The chemical problem at this site, on the core domain of a bacterial AAA-type ATPase, is to cover a row of hydrophobic strand residues while accommodating the acidic side chains beside them. The binder is a helical miniprotein of 87 residues.

Target: MPNLNSLALSSNVTFFGGGNGLYILDEPEAALSPIKQMAMLTIINELVKKKSQFIIATHSPILMAYPDADIFVIDDDGIMKTPYKKTDNYIITRKFLENPEKMMGYLFE

Starting binder: MTEEQRADLVALSMLVAERLAYYGERMDSDPEARAEYEKTLEFGVLLVAFMVGLRGKKPVDRGLFRRAMRAAFPDIDPDEFLRRFFN

Backbone model:
Amino acid sequence: MPNLNSLALSSNVTFFGGGNGLYILDEPEAALSPIKQMAMLTIINELVKKKSQFIIATHSPILMAYPDADIFVIDDDGIMKTPYKKTDNYIITRKFLENPEKMMGYLFE
Amino acid sequence: MTEEQRADLVALSMLVAERLAYYGERMDSDPEARAEYEKTLEFGVLLVAFMVGLRGKKPVDRGLFRRAMRAAFPDIDPDEFLRRFFN
């Protein structure tokens, strides 16, 4: 685990092109608290207002909640545009946080 | 990853960004621009997944990648591109 963060940081930001920037971010939520992930949404929103574009590889239900984001789920069968509330990231995280004790009961049986 | 492989990924990402900007401005009034925007966006997402897969995560399906590249960039040979990363 200790060497993966250096690779993620080195590849998280990509070239500005055509007068409007494109940011490619690879799991930018790594090592960030939930409050810092929310602060990142603020930064993303300011850049989007200035016509920047983002493609973000993420597992974060906080980052995925960005309004009007197109979410693409990629699996062995293909790529599918998926509503936020139908993603496993949203569904599983929400259910876990609503009742962690119940979920631990299922996980440990 | 070599410097040549990184330059190829950067160049292709720049082409994706340029096309998304171009077709994005036109897609509300032009159905052909909307179709091109959607193809380009799908490929851009797969390009990001490809870059993530090169770093030791699950690789994106090469058949899916080839089809999306050919749809968005018909003048690029996807087999020649992929050869630079897997041979």

All structures and binding effects here come from computation, not measurement.

At the start, binder helix 2 lies across target I24, I55, F72, I74 and I79, and helix 1 meets target L22 and Q53. Binder R55, K57 and K58 form salt bridges with target D26, E27 and D76, respectively. Each step makes substitutions in the parent, the best design so far, and is compared with it.

Step 1 combines G44→Y, V45→I and A49→F, and the variant is predicted to bind worse than the parent. In the parent, these helix 2 positions face target I55, F72, I74 and I79. The variant has no reliable placement, perhaps because the added bulk holds the helix off the strands.

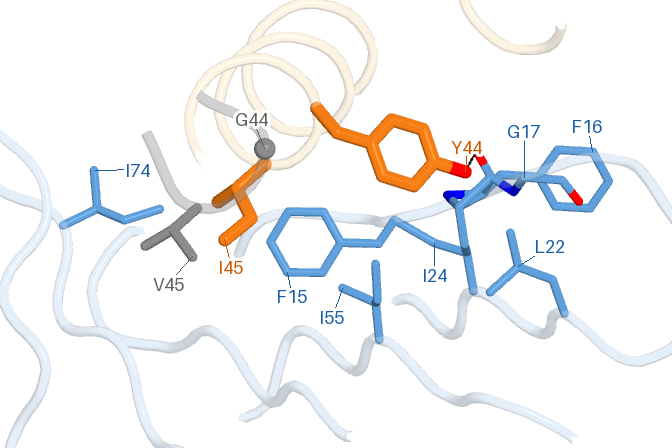
V45→I and G44→Y near target F15, I24, I55 and I74, with old side chains gray, new ones orange and target residues blue. Each close-up shows one of several predicted models, with close polar atoms joined by dashes; the discussion ignores those that don't recur across predictions.

Step 2 makes L20→I, L41→H and V52→F, and one would expect weaker binding. The original residues rest against target Q53, F72 and D26, respectively. The model cannot dock the variant with confidence, and no single substitution can be blamed.

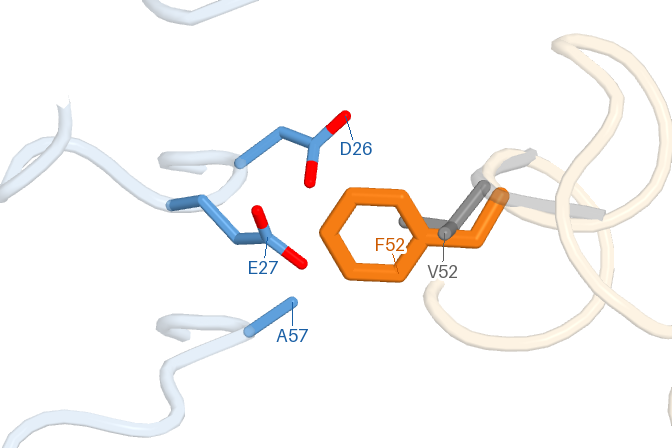
V52→F, overlaid on the parent's pose, near target D26, E27 and A57.

Step 3, with A17→L, L20→E and V52→F, looks like a step backward in the model. It enlarges the side chains facing target L22 and D26 and puts a charge by target Q53. No dependable pose emerges. Phenylalanine at binder 52 is shared with step 2, making it a suspect, though an unproven one.

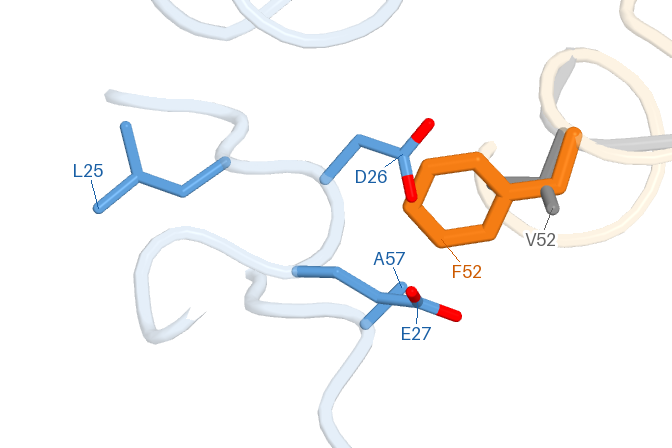
V52→F, overlaid on the parent's pose, near target L25, D26 and E27.

Step 4 is A21→V alone, which would probably compromise binding. The helix 1 alanine only grazes target Q53, yet valine leaves the pose uncertain. A light contact need not mean spare room.

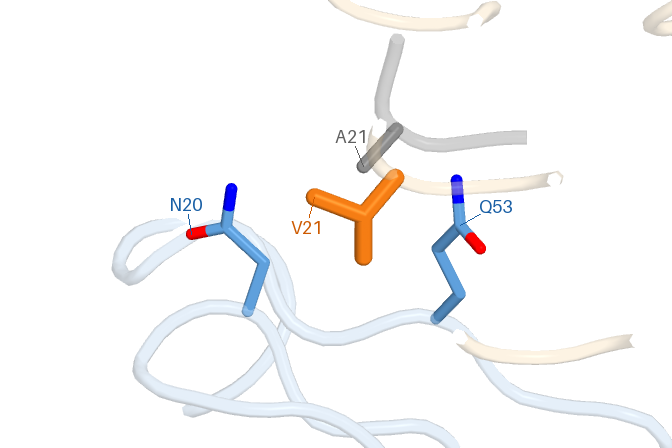
A21→V beside target N20 and Q53.

Step 5, A49→V, is predicted to bind worse than the parent. The helix 2 alanine brushes target I74, a chemically reasonable partner for valine, but the variant finds no settled position. The contacts do not explain why.

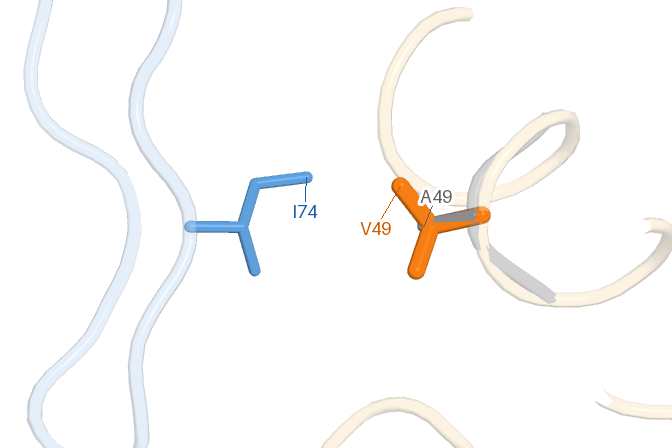
A49→V, overlaid on the parent's pose, beside target I74.

Step 6 makes L41→M, E42→H and K57→A, which one would expect to loosen binding. The first two alter the residues lying on target F72 and I79, and the third removes the charge that pairs with target E27. Any of them could account for the uncertain docking.

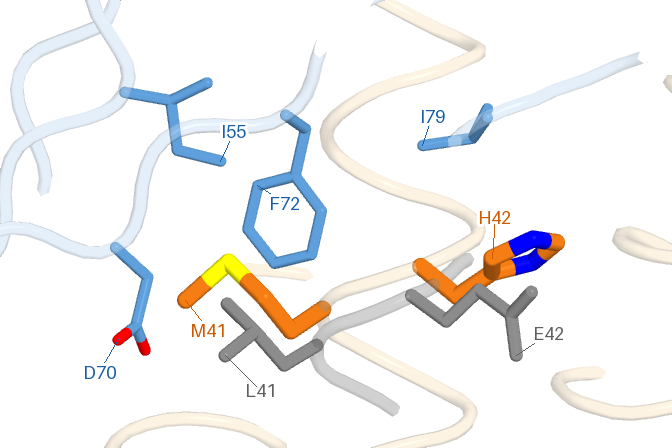
L41→M and E42→H near target I55, D70, F72 and I79.

Step 7, with A17→K, E42→P and V48→Y, looks like a setback in the prediction, and yields no trustworthy pose. Lysine puts a charge where alanine meets target L22, proline may disturb helix 2, and tyrosine may crowd target I24 and I55, where valine sits.

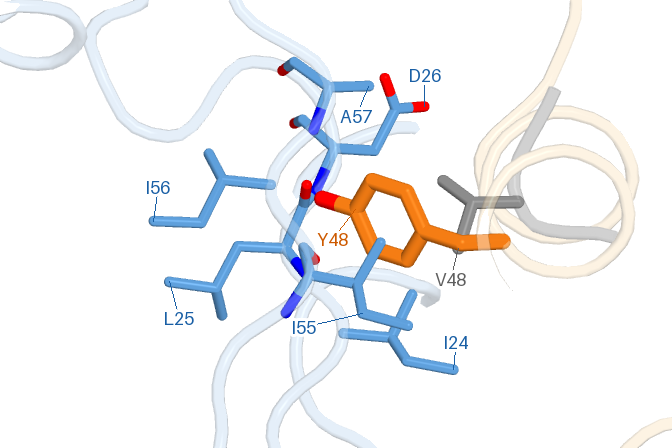
V48→Y, overlaid on the parent's pose, near target I24, D26 and I55.

Step 8 makes A17→G, V48→A and V52→S, and binding would probably be greatly improved. The binder shifts on the target. Position 17 trades its packing against target L22 for a backbone hydrogen bond to target Q53. Binder A48 only skims target V13, I24 and I55, and binder S52 only skims target D26. Smaller side chains plausibly let the helices seat better, though the credit cannot be divided. This variant becomes the parent.

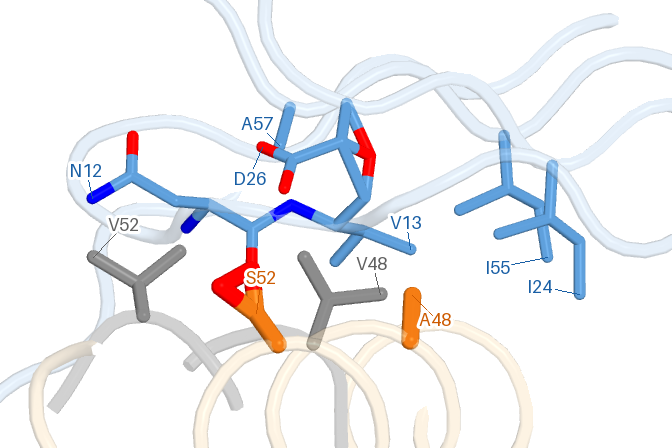
V48→A and V52→S near target V13, I24, D26 and I55.

Step 9 combines M14→A, G17→A and S52→V, and is predicted to bind worse than the new parent. Binder 14 makes no lasting contact either way. The pose moves as binder A17 returns to target L22, giving up the hydrogen bond to target Q53, and binder V52 again presses on target D26. This suggests that the glycine, the serine or both contribute to the earlier gain.

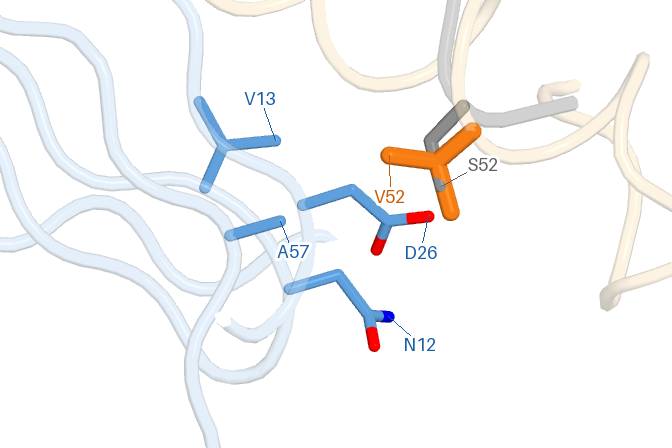
S52→V near target N12, V13 and D26.

Step 10 is L64→D, which one would expect to bind far more weakly. The helix 3 leucine covers target G78, and with aspartate the model finds no convincing arrangement. Losing that nonpolar cover is a likely cause, and the acidic target loop around D76 may also repel the new charge.

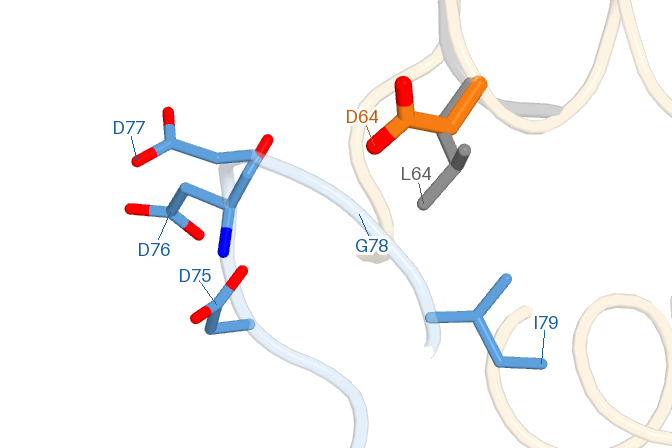
L64→D, overlaid on the parent's pose, near target D75, D76, D77 and G78.

Step 11, A48→M, looks like a large step backward in the model. Alanine sits lightly over target V13, I24 and I55, whereas methionine pushes against target I24, L25, I55 and A57, and the pose shifts. Taken with the valine and tyrosine variants, this suggests that bulk here props the helix away from its best position.

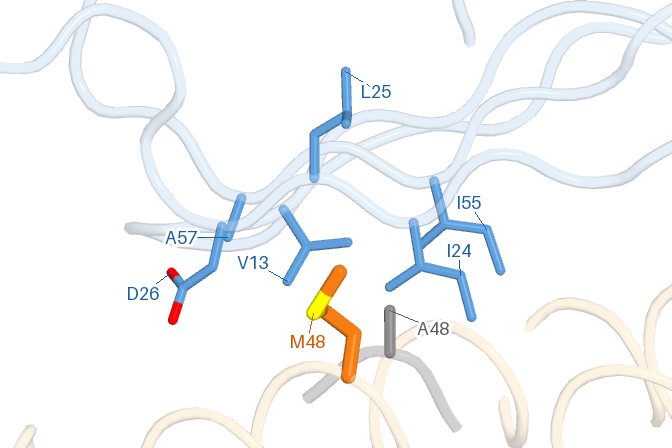
A48→M among target V13, I24, L25, I55 and A57.

Step 12 is S13→T, which would probably improve binding. Serine on helix 1 hardly reaches target L22 and I24, while threonine packs against both. Its extra methyl group appears to fill a small hydrophobic gap. T13 is carried forward.

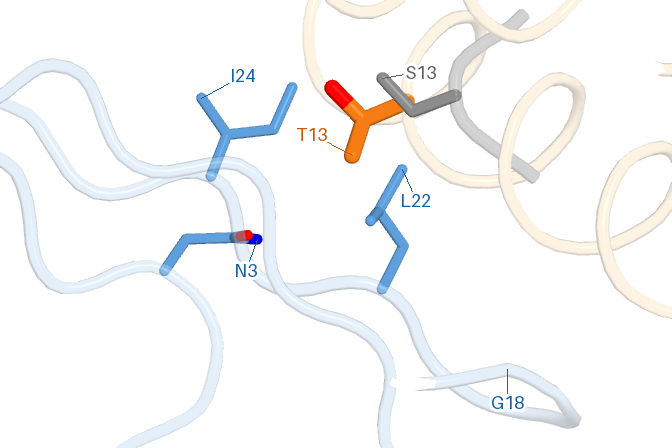
S13→T beside target L22 and I24.

Step 13 makes L20→F, A21→G and L64→E, and the predicted binding is much worse. In this parent, the three positions lie against target F15, G19 and G78, respectively. The variant cannot be placed reliably. An acid at binder 64 recalls step 10, but the helix 1 substitutions may also contribute.

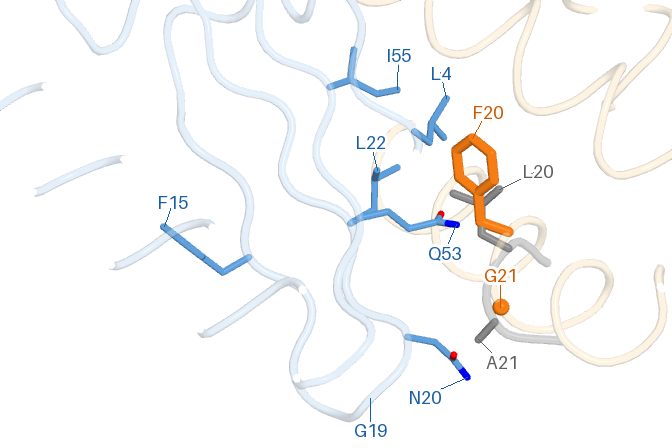
L20→F and A21→G near target F15, G19, L22 and Q53.

Step 14 is G44→E, and one would expect a far weaker complex. The helix 2 glycine passes just over target I55, and glutamate leaves no credible pose. As with tyrosine in step 1, there may be no room for a large side chain, and burying a charge would add to the cost.

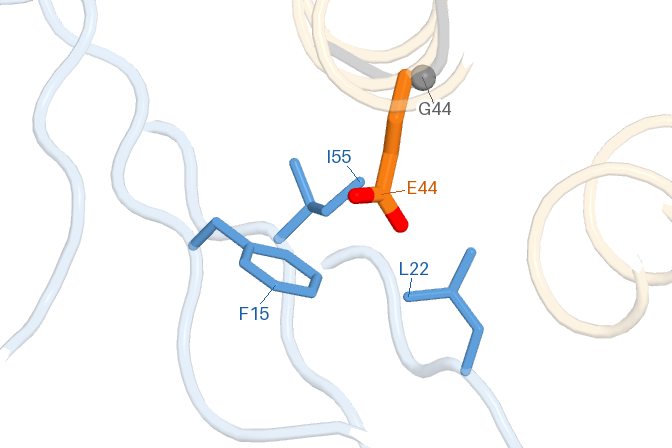
G44→E, overlaid on the parent's pose, near target F15, L22 and I55.

Step 15, K57→R, looks like a wash in the prediction. The loop lysine pairs with target E27. Arginine keeps that salt bridge, lies against the same residue and also reaches target D26. Either positive side chain seems to serve, and the parent keeps lysine.

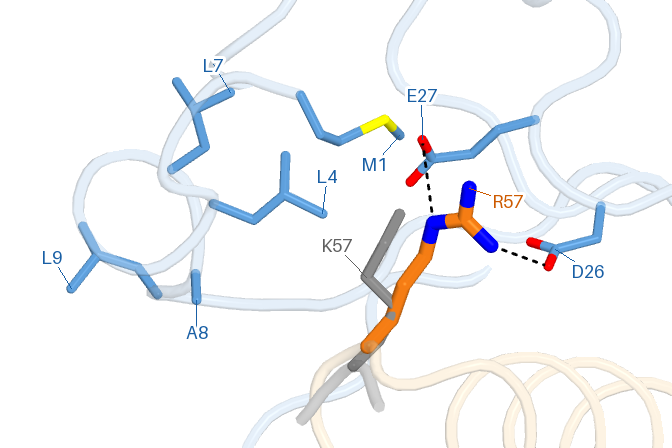
K57→R near target D26 and E27.

Step 16 combines E42→D, V45→L and A49→V, and binding would probably be improved. Binder 42 stays against target I79. Binder L45 keeps the contacts with target V13, F72 and I79 but leaves target I74, which binder V49 now meets firmly. The predicted gain comes even though binder D61 ends up near the like charge of target D76. Since A49→V alone is unfavorable in step 5, its value seems to depend on the reseated binder or on its new neighbors. All three substitutions are carried forward.

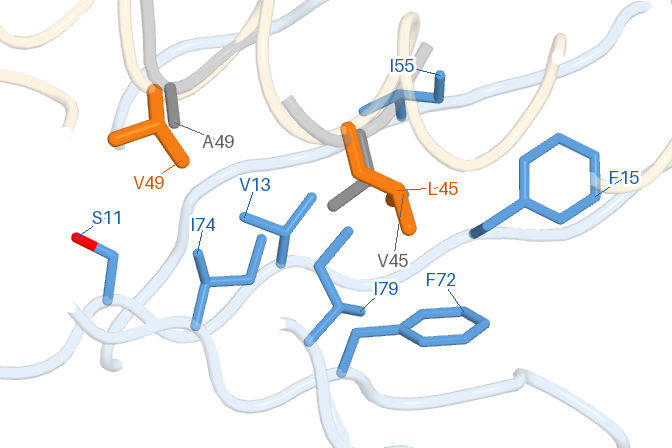
V45→L and A49→V near target V13, F72, I74 and I79.

Step 17 makes V49→A, K57→E and L64→N, and is predicted to bind much worse, with no well-defined pose. It shrinks the residue on target I74, reverses a charge that in this parent pairs with target D26 and E27, and makes the cover over target G78 polar. Each is a plausible cost.

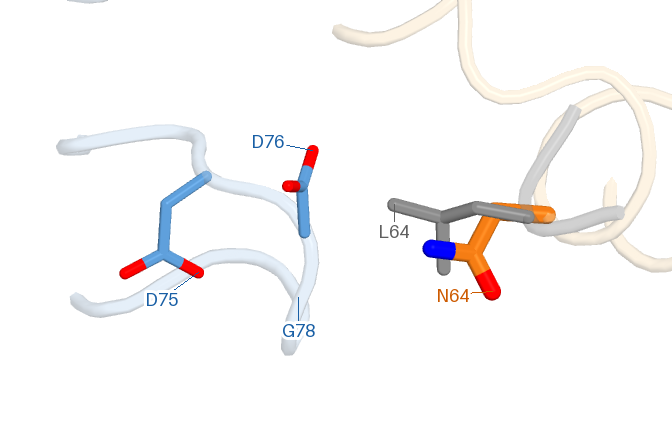
L64→N near target D75, D76 and G78.

Step 18 makes V16→T, L20→V and L45→I, which one would expect to weaken binding greatly. Threonine brings a hydroxyl to target L22, valine shortens the reach toward target F15, and isoleucine changes the shape offered to target V13, F72 and I79. The docking becomes unreliable, and the causes cannot be separated.

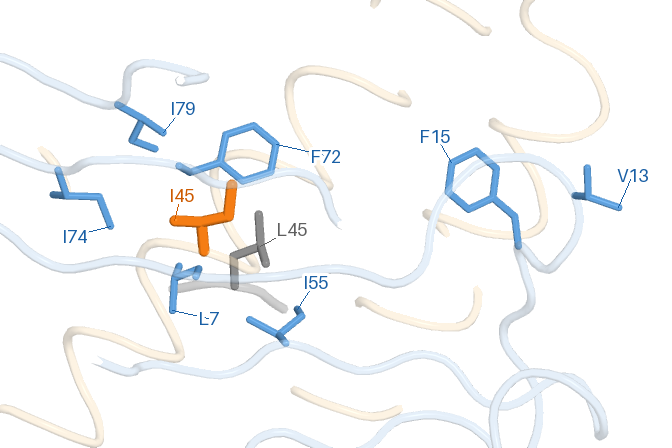
L45→I near target V13, F15, F72 and I79.

Step 19, L45→M, looks like a major setback in the model. Methionine still lies on target F72 and I79 but loses target V13. Binder V49 also loses its packing on target I74, as does binder D61 on target D76. Leucine's shape, beyond its hydrophobicity, appears to keep this region in register.

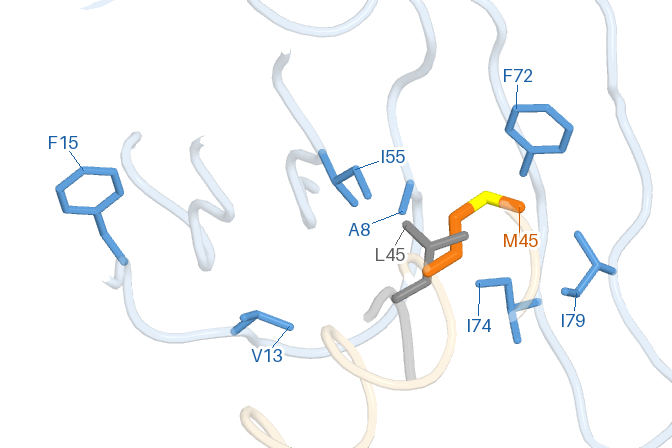
L45→M near target V13, F72, I74 and I79.

The best design overall comes from step 16 and carries S13→T, A17→G, E42→D, V45→L, V48→A, A49→V and V52→S. It is predicted to bind far better than the starting binder, with a confidently modelled interface.

Final binder: MTEEQRADLVALTMLVGERLAYYGERMDSDPEARAEYEKTLDFGLLLAVFMSGLRGKKPVDRGLFRRAMRAAFPDIDPDEFLRRFFN

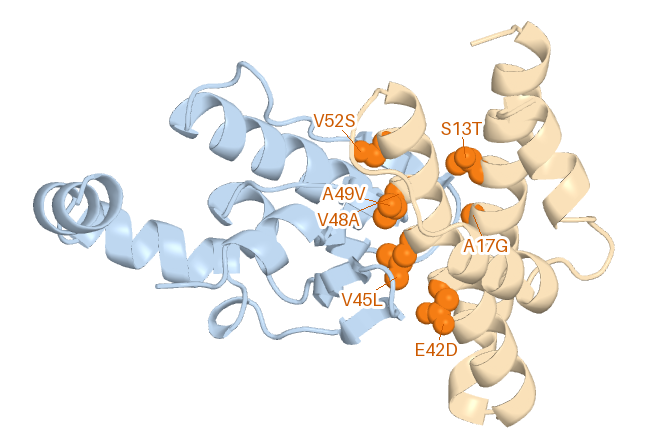
The final complex, with the target pale blue, the binder pale orange and side chains that differ from the start as orange spheres.

The predictions favor small residues where the binder's helices pass close to this target: G44 and A48 over target I55, G17 with its backbone hydrogen bond to target Q53, and S52, which in the final model hydrogen bonds to target D26. Around them, they favor moderately sized side chains that fit the hydrophobic surface. Binder T13 meets target L22 and I24, L45 meets target V13, F72 and I79, V49 meets target I74 in this setting, and L64 covers target G78. Binder L20 and L41 on target F15, and A21 on target G19, are retained throughout.

At the acidic edge, the favored design keeps positive residues at binder 55, 57 and 58 for target D26, E27 and D76, with lysine and arginine about equal at 57. The clearest things to avoid are bulk at binder 48, glutamate at 44, aspartate at 64, methionine at 45 and, at least in the starting pose, valine at 21. Aromatic residues on the contact face of helix 2 also fare poorly in the models, though they appear only alongside other substitutions.